# Reading a Helical Binder's Interface on a Bacterial Response Regulator

The target is a bacterial DNA-binding response regulator, the kind of protein that typically turns a phosphorylation signal into a change in gene expression. The binder is a 64-residue minibinder.

Target sequence: MNNTGKSWSVIVADDHGIIRHALKDVLGDDSSYVVVGEAADSEQATQLVLQKKPDLLILDLGLPGKSGIEVLYELKREEVATKVLVLTMYDDEPKVRHALAAGADGYTIKNISPEEMLTALDTIRKGEIYLHPRFEYLRAEIDKIRKKAAADKFADPLQRLSRREREVFYMLADGMPNRVIAKKLFISPRTVETHRARVIKKLGFHSTTDLVRYAIRHDLMCA
Starting binder sequence: QKKRKKALKKAEKQLKKEKKRLKKEGGGRRNSTNLLQAYLQLSQKFDKKDKKILDEFALKLMKE

Here is the predicted structure of the unmutated complex.
């Protein structure tokens, strides 16, 4: 009972306006939740969570830019208390396992009913992990998945990179030349090259082409 | 090419039909969720650009 009398603040992150609108309508009928922000891409989602420190983030994995999996890792690195419900079109088991390993507090699919959505949020509010019934068979494995991820220093694919190096990683993956990266980060092109070399070395690449492959293989960006 | 444009217009017409049906049934505030489900079903066959067009159309219908 001790936390049920307060509304939980929610950020909704999805690049489809109709989805954000429908979620706001569902949550608007329930005084337990209040939507305090919306994000249409992964950078907005991360920035809003860090700024507003909501109780919940409803997160699409297919956001433009960085994937929602990387958003999960960013929030984990920043040690935020925000709970994350993944709401996505991806229904394959490897994706569910990766989201759980990255710290998701729930995983469901966008065809969920309003009733099931509220049940998912209420489950997470009680400190439990929500799984769509399709994935309930994974429940017995959740502790193992999370324990293995916590013990493996390479589970987070970009853990070895500094914050600035992660920024450079994604700009390189997007195909930006050094001079554009330098402008966006307010540093010299020489400093960009230093970060680029460190990223390549730390991740064991031979070229920038390997960087894009790595990002896709580890669900860090959508193809 | 013209086939894709025709399919998009057909999907828009179907969304209008579904909105009208939901209004007649008096679904109240949950109508946006039902229209979302129609959008998700209709949009599966479209590329990202056409999905965005359909998304914007569906959002307009929902806000009327």
């Amino acid at each position: 009972m001790n936390n049920t009398g307060k509304s939980w603040s929610v950020i909704v992150a999805d690049d489809h306006g109709i989805i954000r609108h429908a979620l706001k309508d569902v949550l608007g009928d329930d005084s337990s939740y209040v939507v305090v922000g919306e994000a249409a891409d992964s950078e907005q989602a991360t920035q809003l969570v860090l700024q507003k420190k909501p109780d919940l983030l409803i997160l699409d994995l297919g956001l433009p830019g960085k994937s929602g999996i990387e958003v999960l890792y960013e929030l984990k690195r920043e040690e935020v208390a925000t709970k994350v419900l993944v709401l996505t079109m991806y229904d394959d088991e490897p994706k569910v396992r990766h989201a759980l390993a990255a710290g998701a507090d729930g995983y469901t699919i966008k065809n969920i009913s309003p009733e099931e959505m509220l049940t998912a949020l209420d489950t997470i509010r009680k400190g439990e992990i929500y799984l769509h019934p399709r994935f309930e068979y994974l429940r017995a494995e959740i502790d193992k998945i999370r324990k293995k991820a916590a013990a493996d220093k390479f589970a987070d694919p970009l853990q070895r990179l500094s914050r600035r190096e992660r920024e450079v990683f994604y700009m390189l993956a997007d195909g930006m030349p050094n001079r554009v990266i330098a402008k966006k980060l307010f540093i010299s092109p020489r400093t960009v090259e230093t970060h680029r070399a460190r990223v390549i070395k730390k991740l064991g690449f031979h070229s920038t082409t390997d960087l894009v492959r790595y990002a896709i293989r580890h669900d860090l960006m959508c193809a | 090419q013209k086939k894709r444009k025709k399919a998009l217009k057909k999907a828009e017409k179907q969304l209008k039909k579904e909105k009208k049906r939901l209004k007649k049934e008096g679904g109240g505030r949950r109508n946006s969720t039902n229209l979302l489900q129609a959008y998700l079903q209709l949009s599966q066959k479209f590329d990202k650009k056409d999905k965005k067009i359909l998304d914007e159309f569906a959002l307009k219908l929902m806000k009327e």

Every structure and outcome here is computed, a judgement of predicted interface quality with no experiment behind it.

The site centres on a target helix carrying G17, I18, I19, H21, A22, L23, D25, V26 and D29. Next to it lie loop residues D15 and H16, a second loop from K110 to S113, and the start of another helix with P114, E115 and M117. The site is therefore mixed: a greasy strip (I18, I19, A22, L23, V26), acidic spots (D25, D29, E115) and exposed loop backbone.

The binder meets it with its helices 2 and 3. In the starting design, helix 2 places L36 on I18, I19 and A22, while Q37 hydrogen-bonds to the backbone of K110. On helix 3, D55 hydrogen-bonds to the backbone of G17 and I18, and L59 and M62 cover H21 and its neighbours.

Each round applies one or two mutations to the working design, the best found so far. Try to answer before reading the prediction.

## Round 1: L36R and L59F

Summarise the binding consequence of the L36R and L59F variant for the target. In the binder, L36 sits on the target's I18, I19 and A22, and L59 rests against G17 and H21.

Prediction: Greatly reduced binding; the starting design remains the working design. Neither new side chain is placed reliably, so there are no new contacts to interpret. A likely factor is R36, which brings charge to a greasy patch, but F59 changes too and the two effects cannot be separated.

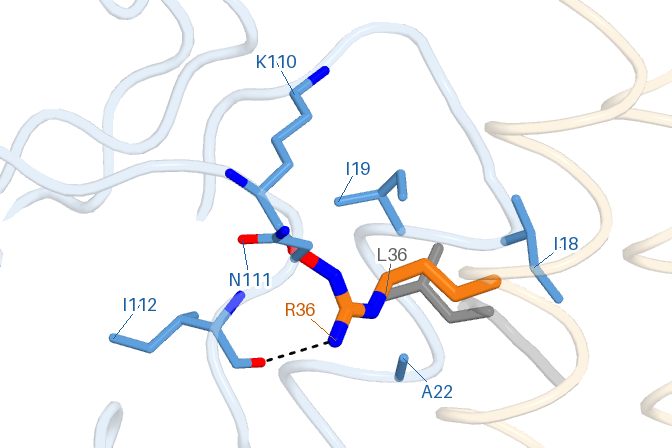
Close-up of L36R, with the old side chain in gray, the new one in orange and the target's I18, I19, A22, K110, N111 and I112 in blue. These views use one predicted model apiece and draw its polar contacts as dashes; the description keeps to bonds found in a majority of the models.

## Round 2: R29K and T33W

Is it true that R29K and T33W together would leave binding to the target unaffected? The binder's R29 lies against the target's D29, and T33 touches only P114.

Prediction: No, binding would rise, and by a large margin. The double mutant becomes the working design. K29 reaches D25 and D29 and forms a salt bridge with D29. W33 covers A22, L23, V26, I112 and P114, and hydrogen-bonds to the backbone of I112. The large aromatic ring probably suits this greasy pocket far better than small T33 did, though the pair was not split to show each share.

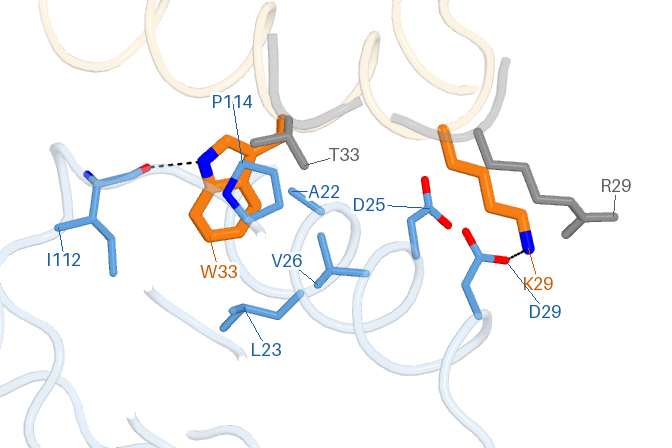
Close-up of T33W and R29K, with the target's A22, L23, D25, V26, D29, I112 and P114.

## Round 3: L40Y and K63I

Does the L40Y and K63I variant outperform the working design at binding? In the binder, L40 packs against the target's M89 and K110, and K63 lies along H21.

Prediction: No, it underperforms badly, and the working design stands. Y40 keeps M89 and K110 and adds I19, while I63 only grazes H21. The weakened contact at H21 may contribute, but the contacts as a whole do not explain so large a drop.

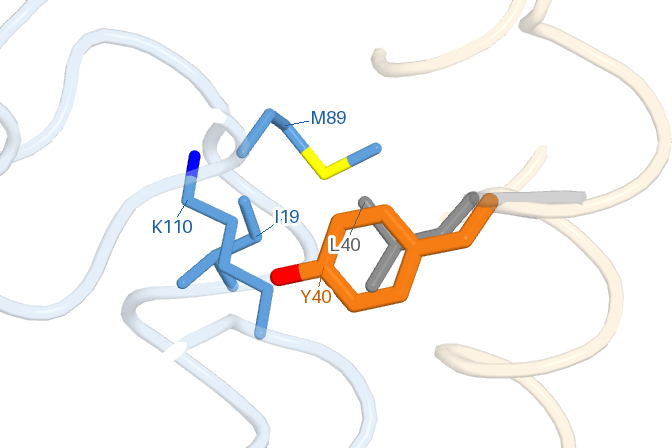
Close-up of L40Y, with the target's I19, M89 and K110.

## Round 4: L35F and L40Y

Could you give me your best estimate of whether L35F with L40Y strengthens, weakens or preserves binding to the target? The binder's L35 makes only marginal contact with the target's I18; L40 again covers M89 and K110.

Prediction: Weakens, by this estimate, and the mutations are dropped. F35 now packs against I18, and Y40 again gains I19, yet K63 loses its contact with H21. Two larger aromatics may be crowding the interface, an inference the contacts alone do not settle.

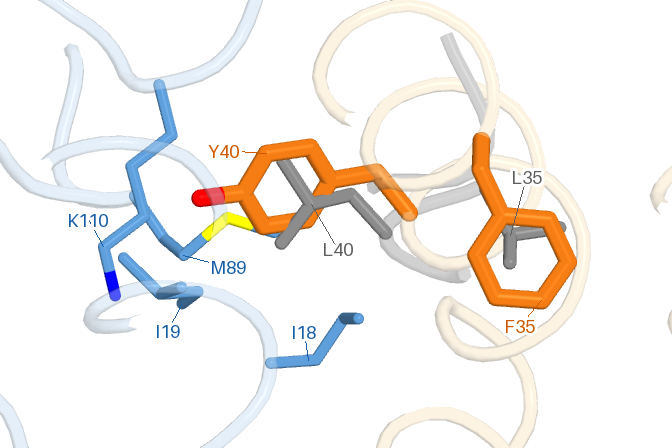
Close-up of L40Y and L35F, with the target's I18, I19, M89 and K110.

## Round 5: Q37F and L40F

Summarise the binding consequence of the Q37F and L40F variant. The binder's Q37 hydrogen-bonds to the backbone of the target's K110, and L40 sits on M89 and K110.

Prediction: Much reduced binding, so the working design is unchanged. F37 finds no lasting contact with the target, whereas F40 keeps the old contacts and adds I19. Phenylalanine's side chain cannot replace the lost hydrogen bond, which probably matters here, although F40 may share the blame.

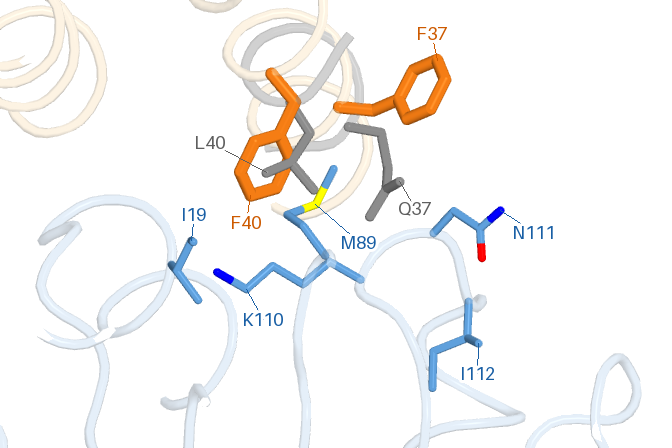
Close-up of L40F and Q37F, with the target's I19, M89, K110, N111 and I112.

## Round 6: Q37M and L59K

Is it true that Q37M and L59K would leave binding unaffected? Q37 of the binder holds the backbone of the target's K110, while L59 packs on G17 and H21.

Prediction: No, binding would drop sharply, and neither mutation is kept. M37 rests on N111 without the hydrogen bond. K59 retains G17, loses H21 and sits near the target's R20, which has the same positive charge. That repulsion and the missing hydrogen bond are both plausible causes, and this pair cannot rank them.

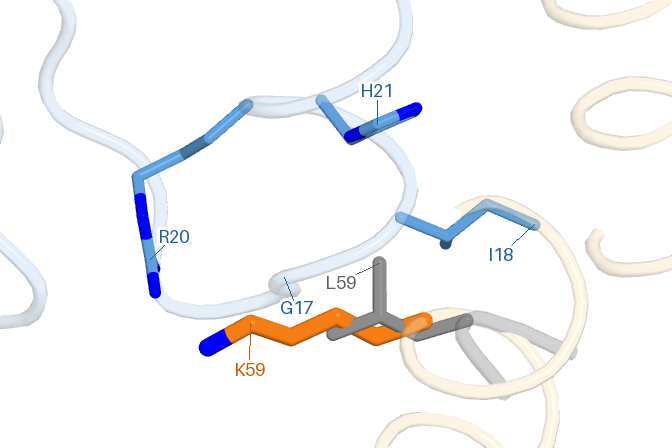
Close-up of L59K, with the target's G17, I18, R20 and H21.

## Round 7: L35R and M62V

Does the L35R and M62V variant outperform the working design? The binder's L35 brushes the target's I18, and M62 packs on I18 and H21.

Prediction: No, it underperforms, and the working design carries on as before. R35 makes no stable contact with the target. V62 keeps H21 but loses I18, and K63 also comes away from H21. Less greasy cover over I18 is a reasonable suspect, with the two mutations still entangled.

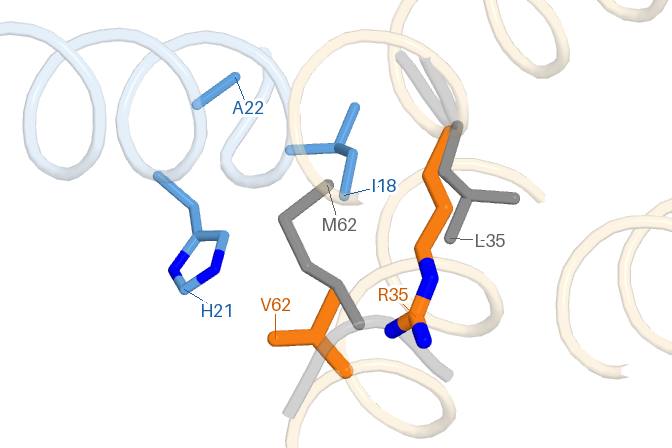
Close-up of M62V and L35R, with the target's I18, H21 and A22.

## Round 8: W33A and A58I

Could you give me your best estimate of whether W33A with A58I strengthens, weakens or preserves binding? The binder's W33 covers the target's A22, L23, V26, I112 and P114 and hydrogen-bonds to the backbone of I112; A58 touches I18.

Prediction: Weakens, by this estimate, and severely; W33 and A58 both stay. The model places neither replacement with confidence, so no new contacts can be read. Alanine is too small to fill the space of a tryptophan, which likely hurts, but the bulkier I58 could also be harmful.

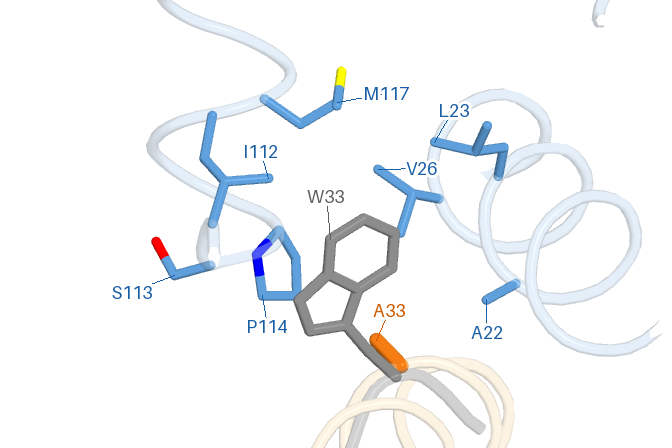
Close-up of W33A, with the target's A22, L23, V26, I112, S113, P114 and M117.

## Round 9: Q37E and D55E

Summarise the binding consequence of the Q37E and D55E variant. In the binder, Q37 hydrogen-bonds to the backbone of the target's K110. D55 packs on H16 and hydrogen-bonds to the backbone of G17 and I18.

Prediction: Reduced binding, and the working design is kept. E37 makes only slight contact with I112, S113 and P114. E55 packs on H16 and I18 but hydrogen-bonds only to the backbone of G17, and A58 loses I18. Fewer hydrogen bonds to the loop and helix backbone probably cost something, at one position or both.

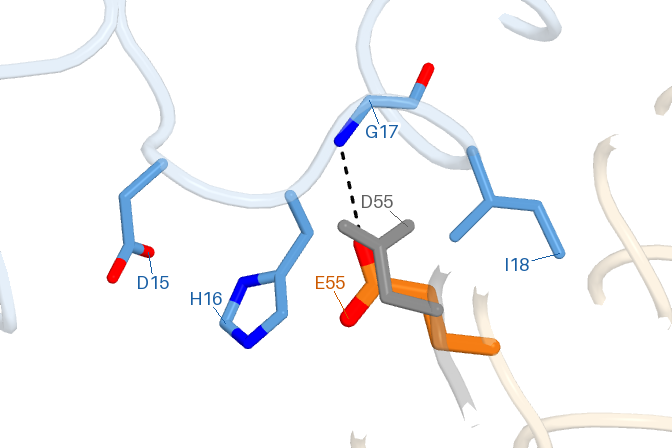
Close-up of D55E, with the target's D15, H16, G17 and I18.

## Round 10: D55S

Is it true that D55S would leave binding to the target unaffected? This mutation stands alone, and the binder's D55 has the same contacts with the target's H16, G17 and I18 as before.

Prediction: No, binding would drop, so D55 is retained. S55 scarcely meets H16 and I18, and both hydrogen bonds are gone, even though L59 gains I18. Serine is shorter and uncharged, and probably cannot do aspartate's work here.

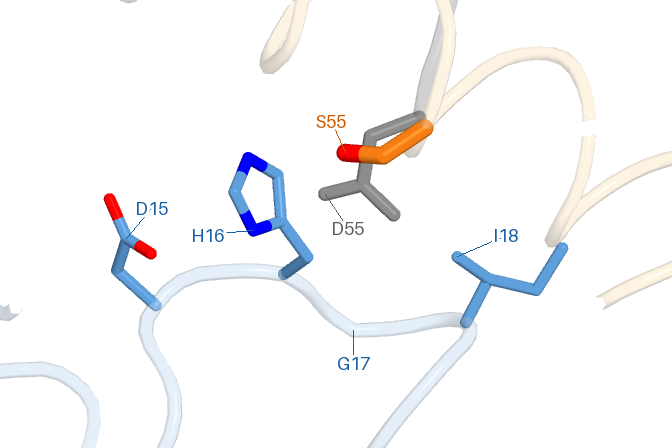
Close-up of D55S, with the target's D15, H16, G17 and I18.

## Round 11: L36M

Does the L36M variant outperform the working design? The binder's L36 lies on the target's I18, I19 and A22.

Prediction: Yes, it outperforms, and M36 joins the working design. M36 touches the same three residues, while R30 gains P114 and W33 gains M117. Methionine keeps the greasy character and is more flexible, which may let the neighbourhood settle better, though that is only an inference.

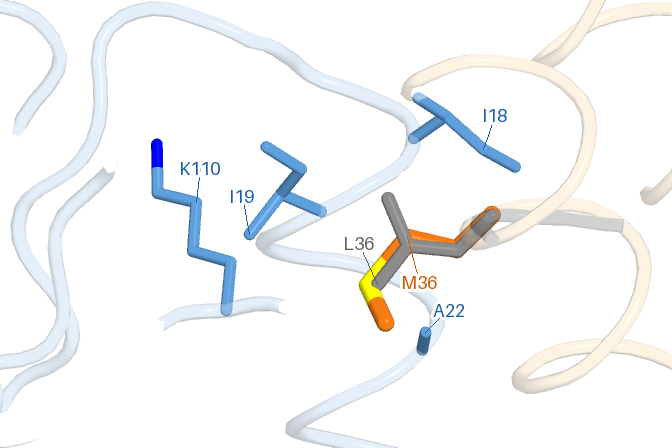
Close-up of L36M, with the target's I18, I19, A22 and K110.

## Round 12: K52Q

Could you give me your best estimate of whether K52Q strengthens, weakens or preserves binding? K52, on the binder's helix 3, has no steady contact with the target.

Prediction: Preserves it, by this estimate, and K52 stays. Q52 makes no steady contact either, though L59 gains I18. Removing a charge that meets nothing would be expected to change little.

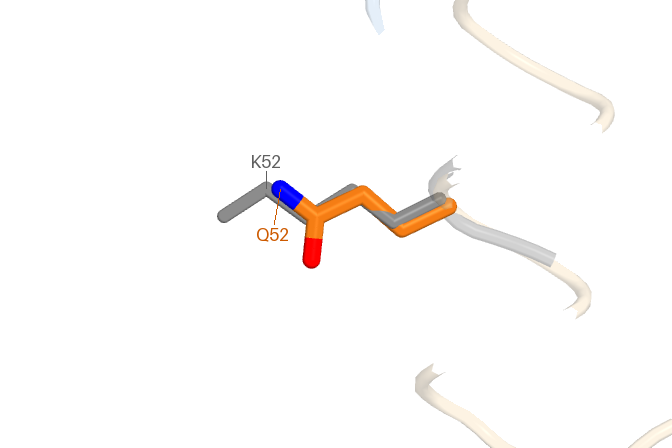
Close-up of K52Q, where no target residue is close enough to be drawn.

## Round 13: D55E

Summarise the binding consequence of D55E on its own. The binder's D55 still packs on the target's H16 and hydrogen-bonds to the backbone of G17 and I18.

Prediction: Reduced binding, and the working design does not change. E55 keeps both hydrogen bonds and adds packing on I18, but Y39 loses its hydrogen bond to H16 and A58 loses I18. The charge is the same, so the longer side chain is the likely problem, perhaps by disturbing its neighbours.

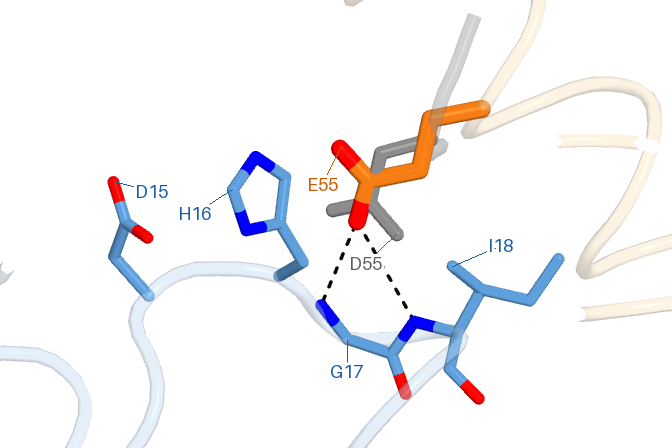
Close-up of D55E as a single mutation, with the target's D15, H16, G17 and I18.

## Round 14: L59V and M62V

Is it true that L59V and M62V would leave binding unaffected? The binder's L59 packs on the target's G17 and H21, and M62 on I18 and H21.

Prediction: No, binding would rise, and both valines enter the working design. V59 now meets G17 and I18, while V62 keeps I18 and H21. Smaller greasy side chains may fit more closely here. M62V was also part of the losing pair with L35R, so its effect seems to depend on its company, and neither valine can be credited alone.

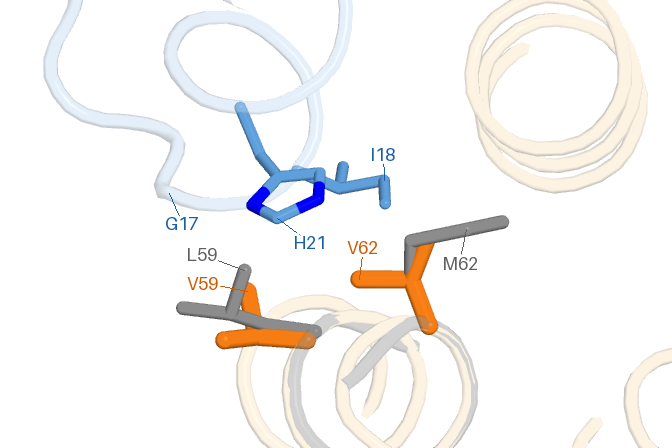
Close-up of L59V and M62V, with the target's G17, I18 and H21.

## Round 15: R30G

Does the R30G variant outperform the working design? The binder's R30 packs on the target's P114 and forms a salt bridge with E115.

Prediction: No, they perform alike, and R30 is kept. G30 has no steady contact with the target. The salt bridge apparently contributes little, perhaps because it lies at an exposed edge.

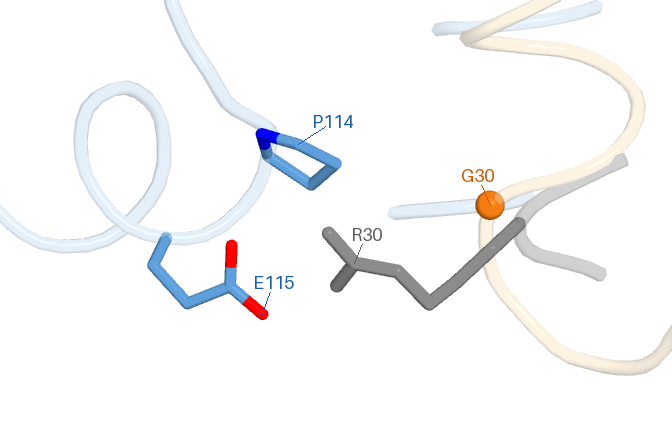
Close-up of R30G, with the target's P114 and E115.

## Round 16: Q37Y and A58E

Could you give me your best estimate of whether Q37Y with A58E strengthens, weakens or preserves binding? The binder's Q37 now hydrogen-bonds to the backbone of the target's K110 and I112, and A58 packs on I18.

Prediction: Weakens, by this estimate, and by a wide margin; the working design stands. Y37 packs on N111 without those hydrogen bonds. E58 still touches I18, but W33 loses I112 and M36 loses I18. Losing Q37's hydrogen bonds and putting a charge beside greasy I18 are both plausible causes.

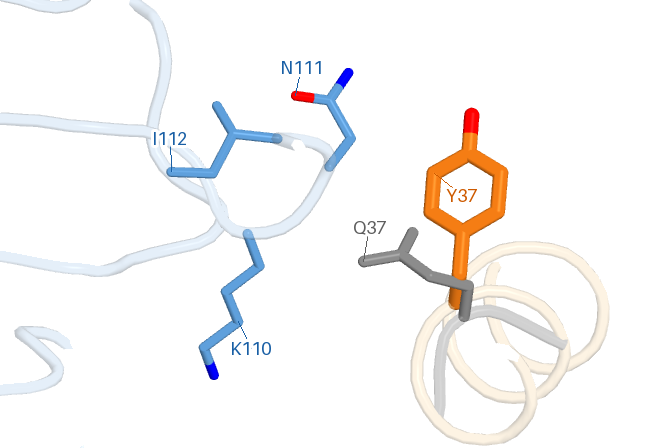
Close-up of Q37Y, with the target's K110, N111 and I112.

## The best design

The best design overall is the one that emerged from the L59V and M62V round. It differs from the start by R29K, T33W, L36M, L59V and M62V, and is predicted to bind far better.

Final binder sequence: QKKRKKALKKAEKQLKKEKKRLKKEGGGKRNSWNLMQAYLQLSQKFDKKDKKILDEFAVKLVKE

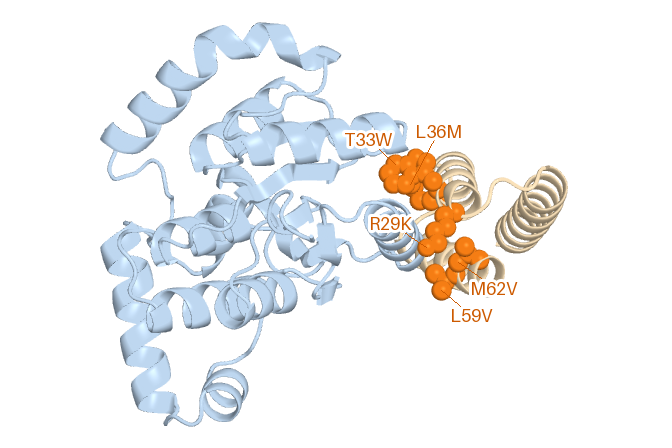
The whole final complex, with the target in pale blue, the binder in pale orange and the side chains that differ from the start as orange spheres.

## What this target wants from a binder

The predictions favor a large aromatic at binder position 33, where W33 spans A22, L23, V26 and the loop from I112 to P114. Its arrival and its removal both came with large shifts, though each time alongside another mutation.

Position 36 wants a flexible, greasy side chain over I18, I19 and A22. Methionine beat leucine in a clean test, and arginine was part of a heavy loss.

Position 55 wants aspartate specifically. Serine and glutamate each lost when tested alone, so both length and hydrogen bonding seem to matter.

Position 37 favors glutamine, which hydrogen-bonds to the loop backbone. F, M, E and Y all appeared in losing pairs, so the pattern is consistent but never isolated.

Positions 59 and 62 favor compact greasy side chains, with valine at both working as a pair. Lysine at 59 is best avoided near R20. At position 58, small alanine looks safest, since I and E both came with large losses in pairs.

Lysine at 29 suits acidic D29, though its own share of the gain is unknown. At position 40, leucine is the cautious choice: Y and F gained contact with I19, yet every pair containing them lost. That is a useful warning that more contacts need not mean better predicted binding.

Positions 30 and 52 tolerated the single changes tried, which makes them reasonable places to adjust other properties.